The target is an acyl carrier protein from Eubacteriales, a small protein of the kind that carries growing fatty acid chains. Its binding site is a helical stretch and an adjoining loop, where exposed hydrophobic side chains lie among glutamates.

Target sequence: MVFEKLREIISENMGIDKEDIKLDTSFEDLGLDSLDLVELVMNVEEAFGIEIAEGEGFKTVKDVVDYIEGLGR

The starting design, a 94-residue minibinder: SLEGRRRIAELIREIKDLQMEVIRLIHESDKKDKGEAQKILEEALDVLDEIADKTDELEKVANAEGDEPARILVSVFRFRRPVLLDSVRKRQAR

The two are predicted to dock like this:
Amino acid sequence: MVFEKLREIISENMGIDKEDIKLDTSFEDLGLDSLDLVELVMNVEEAFGIEIAEGEGFKTVKDVVDYIEGLGR
Amino acid sequence: SLEGRRRIAELIREIKDLQMEVIRLIHESDKKDKGEAQKILEEALDVLDEIADKTDELEKVANAEGDEPARILVSVFRFRRPVLLDSVRKRQAR
């Protein structure tokens, strides 16, 4: 649910094949730079209706899923 | 106050919209010839200046209201701005 929605956001906005996006996938391995990560975070904020605090240190897709699930059940 | 809380929400929305506009302008500049791209990048710099001004206003209202979540967002927005600015500057140097 959160993962599936996040995977869709990454695929649509970054042009990455959904099959390459797994929970343990690192953003570095997907080739995302600092601008890409800011853009991704903002797209996630819009899609989930949240504000993400800086300093979370998101390395993998799972880190973002865990963060979102921790905010709202 | 109700008025202060409404202004905080308004400023947060406006800043986020302006940040997305900078990103859109950066992407649009990548699709254009150098001369046209430079014009778009100058527009992005103007939007980045507006973000800074609104973030300063947000800080003032957040402090006046004692709104800690809004104060945290001020620091988030100030952290994002250099990333966006560096991206614009790198493209200007091409």
């Amino acid at each position: 649910m959160v993962f599936e929605k996040l995977r869709e956001i990454i695929s649509e906005n970054m042009g990455i094949d959904k099959e390459d996006i797994k929970l343990d996938t690192s953003f570095e391995d997907l080739g995302l730079d600092s601008l890409d990560l800011v853009e991704l975070v903002m797209n996630v904020e819009e899609a989930f209706g949240i504000e993400i605090a800086e300093g979370e240190g998101f390395k993998t897709v799972k880190d973002v899923v865990d963060y979102i699930e921790g905010l709202g059940r | 106050s109700l008025e202060g809380r409404r202004r905080i929400a308004e400023l947060i929305r406006e800043i986020k919209d302006l940040q997305m506009e900078v990103i859109r302008l950066i992407h649009e500049s990548d699709k254009k010839d150098k001369g046209e791209a430079q014009k778009i990048l100058e527009e992005a710099l103007d939007v980045l200046d507006e973000i800074a001004d609104k973030t300063d206003e947000l800080e003032k209202v957040a402090n006046a209201e004692g709104d800690e979540p809004a104060r945290i967002l001020v620091s988030v927005f100030r952290f994002r701005r250099p990333v966006l600015l560096d991206s614009v500057r790198k493209r200007q140097a091409r």

The site includes target S34, L35, V38, E39, V41, M42, N43, E45 and E46 in the helical part, and E51 to E54 in the loop. The binder faces it with helices 1 and 3. Every structure and binding outcome here is computed, not measured. Each mutant is made from the working design, the best so far, and its replacements carry forward only if it is predicted to bind better.

Problem: Binder K16, in helix 1, forms salt bridges with target E45 and E51. Binder R80, in helix 3, rests on target V38 and pairs with E45. In what direction, if any, would K16P with R80A move binding?

Solution: Sharply downward, by prediction. The binder cannot be placed reliably, so its contacts are unknown. Losing both positive charges and putting proline in a helix are plausible causes that this mutant cannot separate.

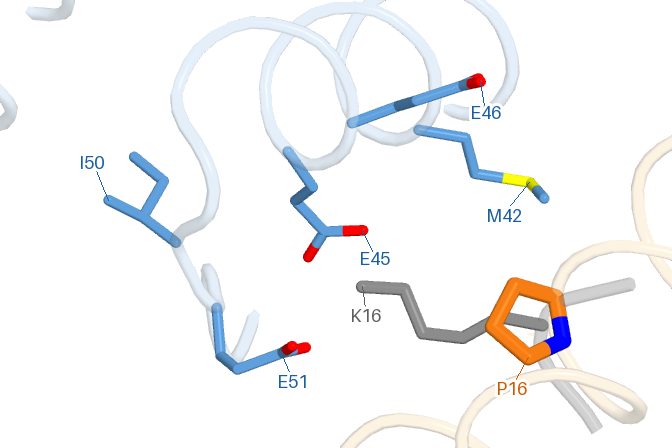
K16P near target E45, E46 and E51, with the old side chain gray, the new one orange and target residues blue. Each close-up shows one of several predicted models, with close polar atoms joined by dashes; the description keeps to bonds found in a majority of the models.

Problem: Binder V83, a turn beyond R80, touches target S34 and V38. Is the R80H, V83A mutant a stronger binder than the working design?

Solution: No, it is predicted to be far weaker. H80 meets target M42 and hydrogen-bonds to E45, while A83 only grazes V38. Thinner cover over V38 and the lost salt bridge may both contribute.

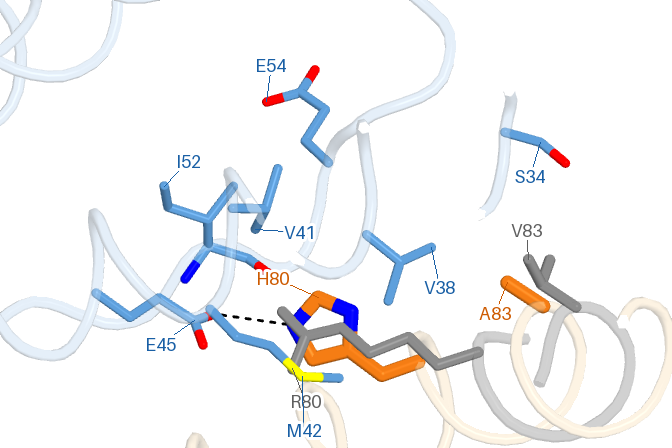
R80H and V83A near target S34, V38, M42 and E45.

Problem: Binder F79, in helix 3, has no consistent contact with the target. Should F79Y be considered a downgrade?

Solution: No, it is essentially a lateral move in the prediction. Tyrosine makes no lasting contact either, so its added hydroxyl apparently finds no partner on the target.

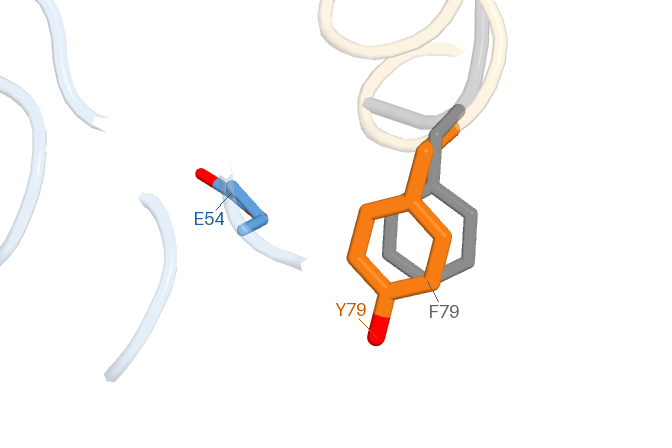
F79Y near target E54.

Problem: Binder K60 in helix 2 and P69 in helix 3 both stay clear of the target. With K60R and P69E, does the binder become less sticky?

Solution: No, it is modelled as about equally sticky. Neither new side chain engages the target. Binder I72 picks up target A53, without evident benefit.

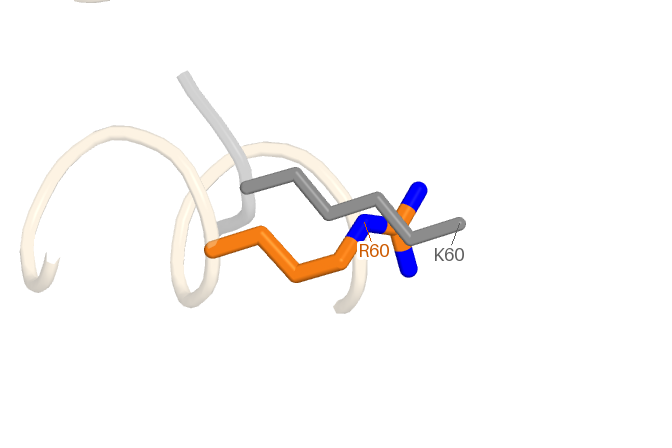
K60R, with no target residue close enough to draw.

Problem: Binder Q38, in helix 2, also lies outside the interface. How does Q38L stack up against the working design?

Solution: Roughly level in predicted binding. Leucine stays off the target too, so the extra hydrophobic surface presumably has nothing there to cover.

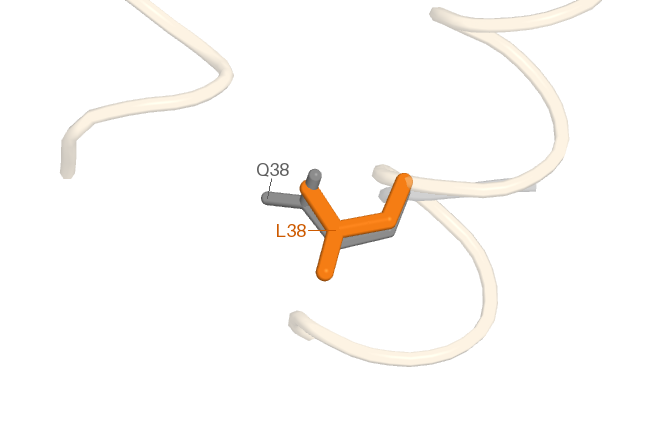
Q38L, with no target residue within drawing range.

Problem: Binder S87, in helix 3, lies against target L35. Is the binder improved by S87V?

Solution: It appears not; predicted binding worsens. Valine still touches L35, binder I23 joins it there, and binder R80 reaches target M42, while binder K16 no longer lies against target E45. These shifts do not clearly explain the decline, though a branched side chain may fit less well than a small serine.

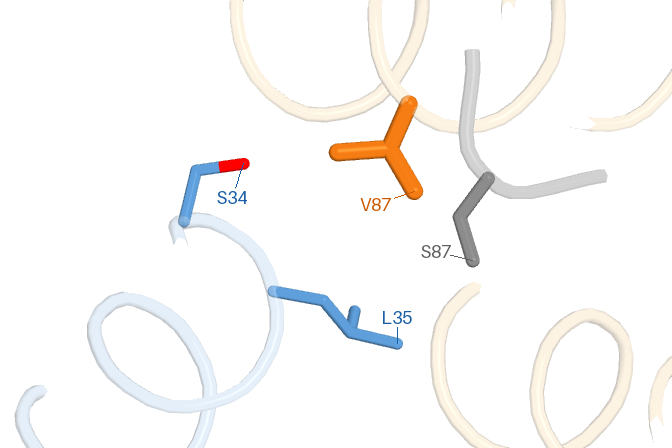
S87V near target S34 and L35.

Problem: Binder R13, in helix 1, forms a salt bridge with target E46, and binder L73, in helix 3, leans on target E51. Which way, if any, would R13M with L73F move binding?

Solution: Downward, in the model. M13 loses touch with the target, while F73 still meets E51. The missing charge pair is a reasonable suspect, but the bulkier ring could also be responsible.

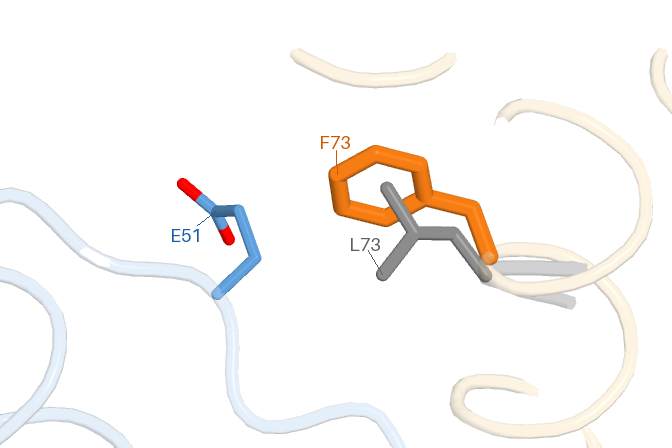
L73F near target E51.

Problem: Binder Q19, in helix 1, touches target M42, and binder R80 engages target V38 and E45. Does Q19W with R80H give a stronger binder?

Solution: No, a far weaker one is predicted, with no dependable binding arrangement. Tryptophan may crowd the interface. R80H has now appeared in two very poor mutants, which casts suspicion on it without isolating its effect.

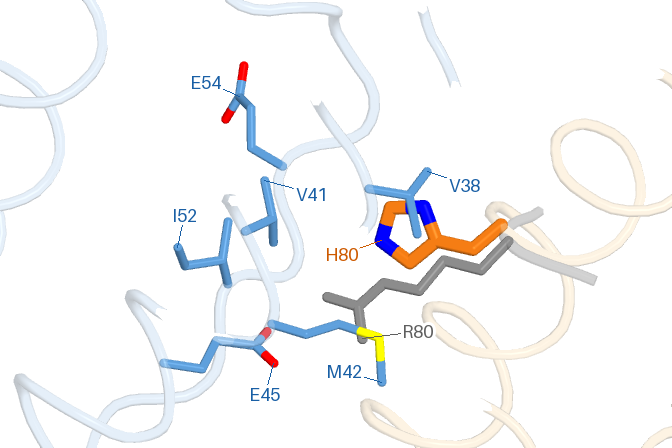
R80H near target V38, M42 and E45.

Problem: Binder R80 offers a hydrocarbon stem to target V38 and a charged tip to E45. Is R80M alone a downgrade?

Solution: Yes, a predicted downgrade. Methionine covers target V38 and M42 but cannot form the salt bridge. A flexible hydrophobic chain seems unable to make up for what arginine provides.

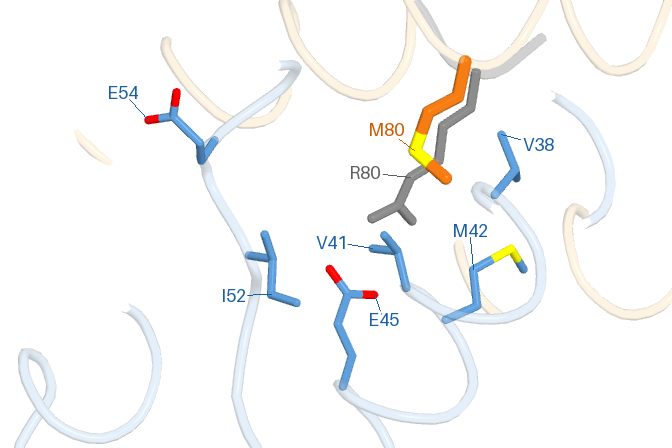
R80M near target V38, M42 and E45.

Problem: Binder I23, in helix 1, sits against target E39. Does I23Y make the binder less sticky?

Solution: Yes, less sticky by prediction. Tyrosine touches target E39 and M42, and binder V83 and L84 gain contact with target L35 and M42, respectively. However, binder K16, I26 and H27 lose their close fit against target E45, L35 and E39. The large ring probably disturbs how helix 1 sits.

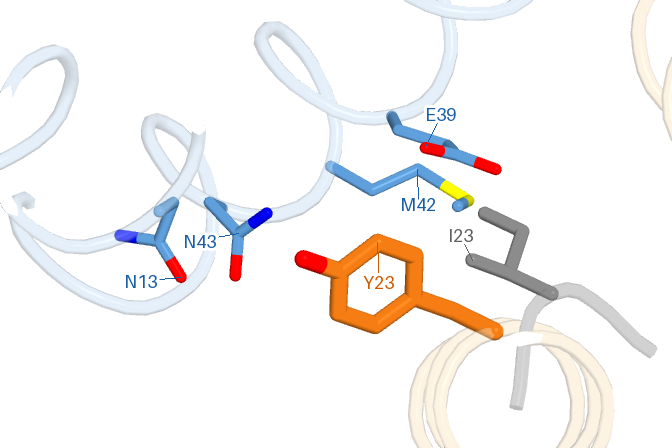
I23Y near target E39, M42 and N43.

Problem: Binder I12, in helix 1, just brushes target E51, while binder R80 pairs with target E45. How does I12E with R80E compare with the working design?

Solution: It falls behind in predicted binding. E12 puts a negative charge near target E51, and E80 no longer holds on to the target. Repulsion from this acidic surface is likely, though the share of each replacement is unknown.

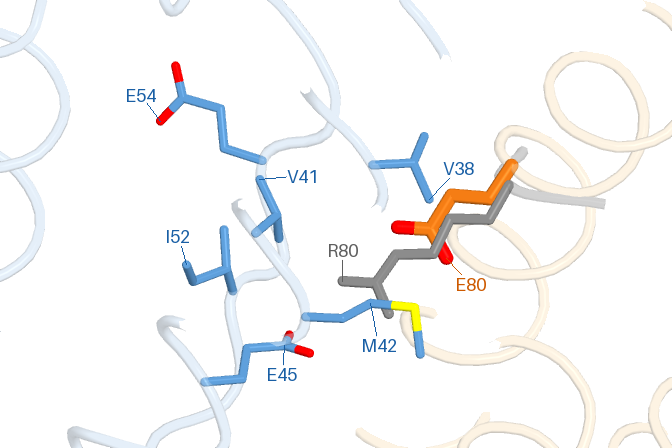
R80E near target V38, M42 and E45.

Problem: Binder F79 makes no lasting contact, whereas its neighbor R80 meets target V38 and E45. Is the binder improved by F79L with R80Y?

Solution: It appears not; the prediction hardly changes. L79 stays off the target, Y80 lies across target V38 and V41, and binder I72 gains target A53. The salt bridge is therefore not indispensable. The broad ring may compensate by covering hydrophobic surface, although F79L could play a part.

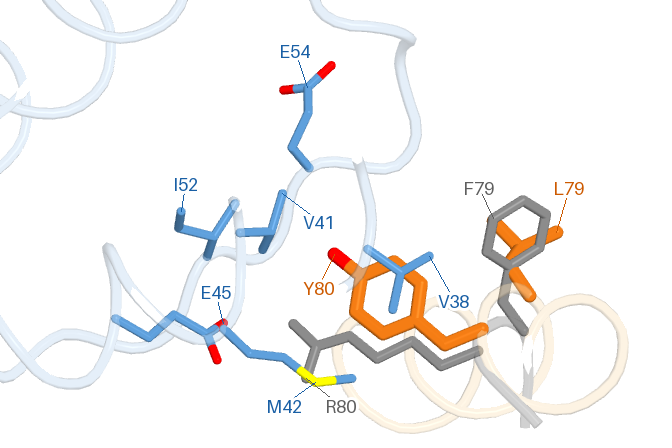
R80Y and F79L near target V38, V41, E45 and E54.

Problem: Binder I23 rests on target E39, and binder R91, in helix 3, skims target L35. In what direction, if any, would I23S with R91E move binding?

Solution: No direction; predicted binding stays about where it is. S23 keeps touching E39 and adds a hydrogen bond to it, while E91 is out of contact. Position 23 seems to accept a small polar side chain more readily than a large ring, with the caveat that R91E comes along.

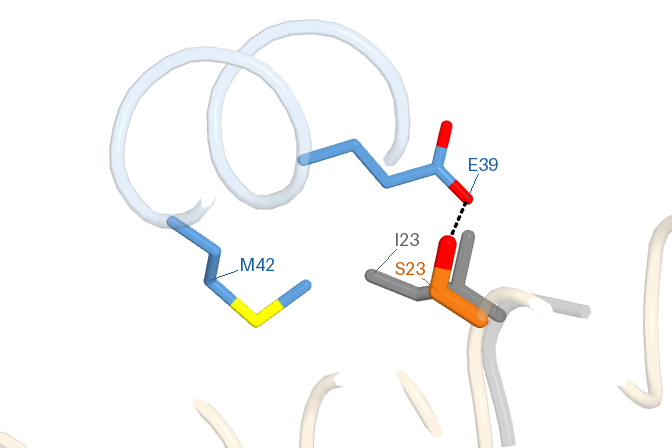
I23S near target E39 and M42.

Problem: Binder A52, in helix 2, does not engage the target. Is the A52R mutant a stronger binder?

Solution: No, it is computed to be about equivalent. The arginine finds no target partner, so positive charge seems to need the right placement. Binder K16 loses its close fit against target E45 here too, which suggests that this loss alone does not explain the weaker mutants.

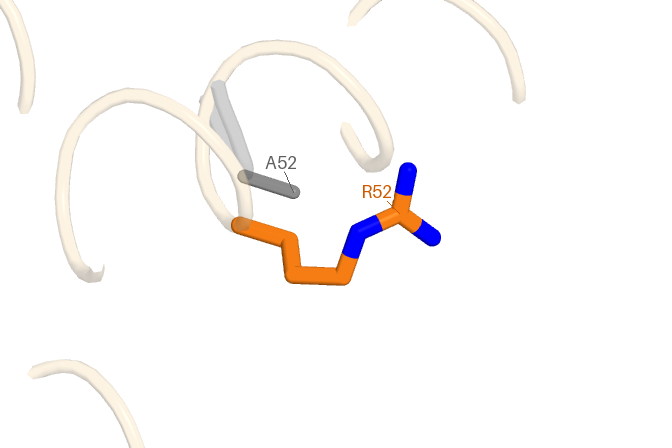
A52R, with no target residue near enough to show.

Problem: Binder R80 spans target V38 and E45, and binder R91 lightly touches target L35. Should R80Q with R91Y count as a downgrade?

Solution: Yes, the model makes it a downgrade. Q80 keeps V38 but loses the salt bridge, and Y91 makes no lasting contact. Glutamine has neither arginine's charge nor tyrosine's broad face, which may explain the decline, though R91Y is not ruled out.

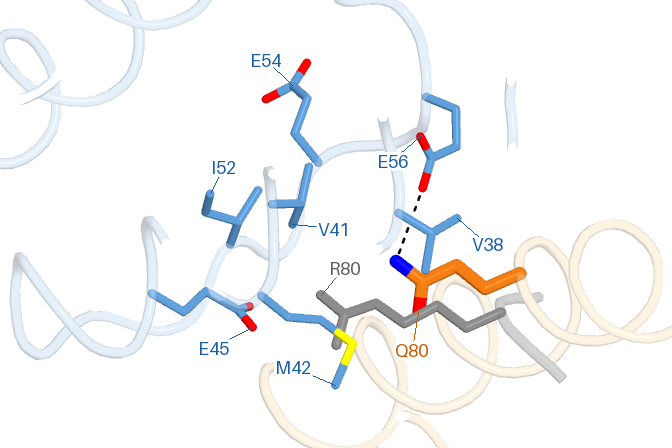
R80Q near target V38, M42 and E45.

Problem: Binder Q19 sets a polar side chain against target M42. With Q19L, does the binder become less sticky?

Solution: No, it is predicted to become stickier, and this mutant becomes the working design. Leucine keeps the M42 contact and probably suits methionine better than an amide does, without tryptophan's bulk. Binder R80 now also touches M42 and hydrogen-bonds to the backbone of target I52. The gain comes despite binder S87 leaving target L35 and binder K16 easing off target E45.

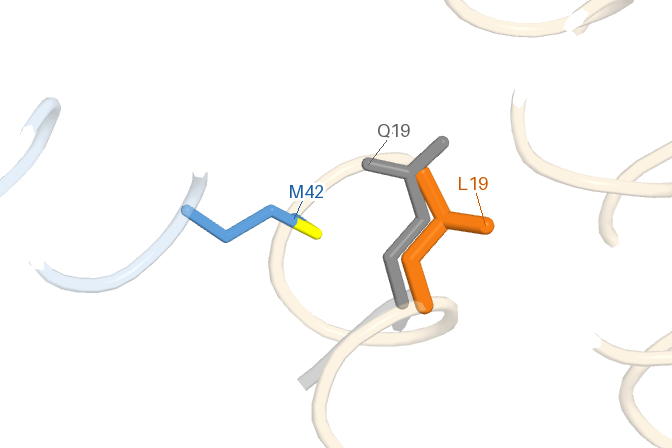
Q19L near target M42.

Problem: Binder M20, in helix 1, also touches target M42, while binder D46, in helix 2, is outside the interface. How does M20F with D46G stack up against the working design?

Solution: Ahead of it in predicted binding, so both replacements join Q19L in the working design. F20 spreads over target M42, N43 and E46, though binder K16 loses a salt bridge it has been making with target E46. G46 makes no contact. The ring's wider coverage is the likelier cause, but neither replacement is tested alone.

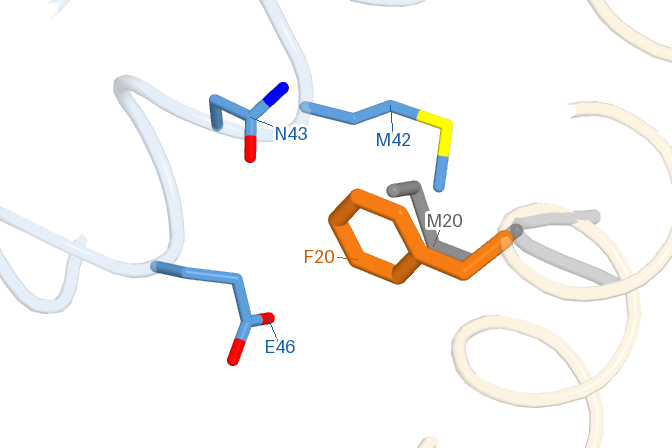
M20F near target M42, N43 and E46.

Problem: Binder R80 now touches target V38 and M42, pairs with E45 and hydrogen-bonds to the I52 backbone. Is the binder improved by R80I?

Solution: It appears not; predicted binding worsens greatly. Isoleucine retains only V38. It is probably too short to span this part of the site, and its side chain can form neither polar interaction.

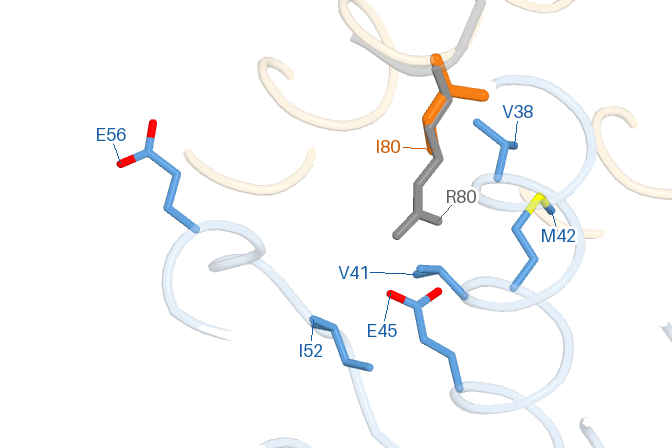
R80I near target V38, M42, E45 and I52.

The best design overall carries Q19L, M20F and D46G. It is predicted to bind far better than the starting design, and its interface is modelled with confidence.

Final sequence: SLEGRRRIAELIREIKDLLFEVIRLIHESDKKDKGEAQKILEEALGVLDEIADKTDELEKVANAEGDEPARILVSVFRFRRPVLLDSVRKRQAR

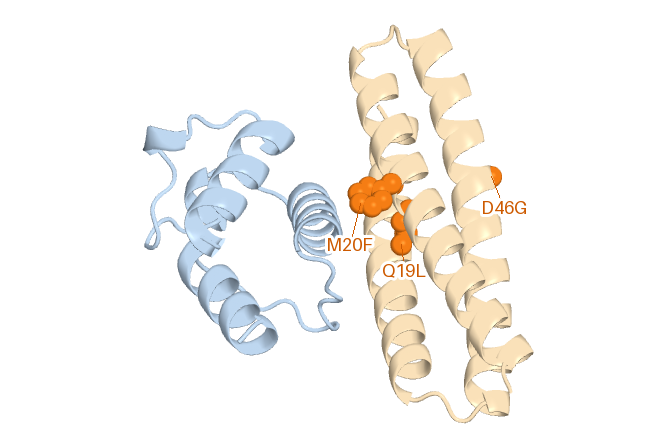
The final complex, with the target pale blue, the binder pale orange and the side chains that differ from the start as orange spheres.

The predictions favor a binder that surrounds target M42 with hydrophobic side chains and answers the nearby glutamates with well-placed positive charge. Leucine suits binder position 19, and phenylalanine appears to suit position 20. At position 80 they favor arginine, which reaches target V38, M42, E45 and the I52 backbone. The only alternative that holds level is tyrosine, tried alongside F79L before the gains in helix 1.

Around this center, binder K16 pairs with target E51, H27 hydrogen-bonds to target E39, and position 23 meets E39 with a modest side chain such as isoleucine or perhaps serine. Hydrophobic residues complete the modelled interface: binder I26 on target L35, V83 on target S34 and V38, and L73, V76 and F79 along the target loop.

The predictions argue against tyrosine at binder position 23, valine at 87, and methionine or isoleucine at 80. Less directly, they discourage histidine, glutamine or alanine at 80, proline within helix 1, and acidic side chains facing the target's glutamates. Mutants confined to positions that make no target contact leave predicted binding essentially unchanged.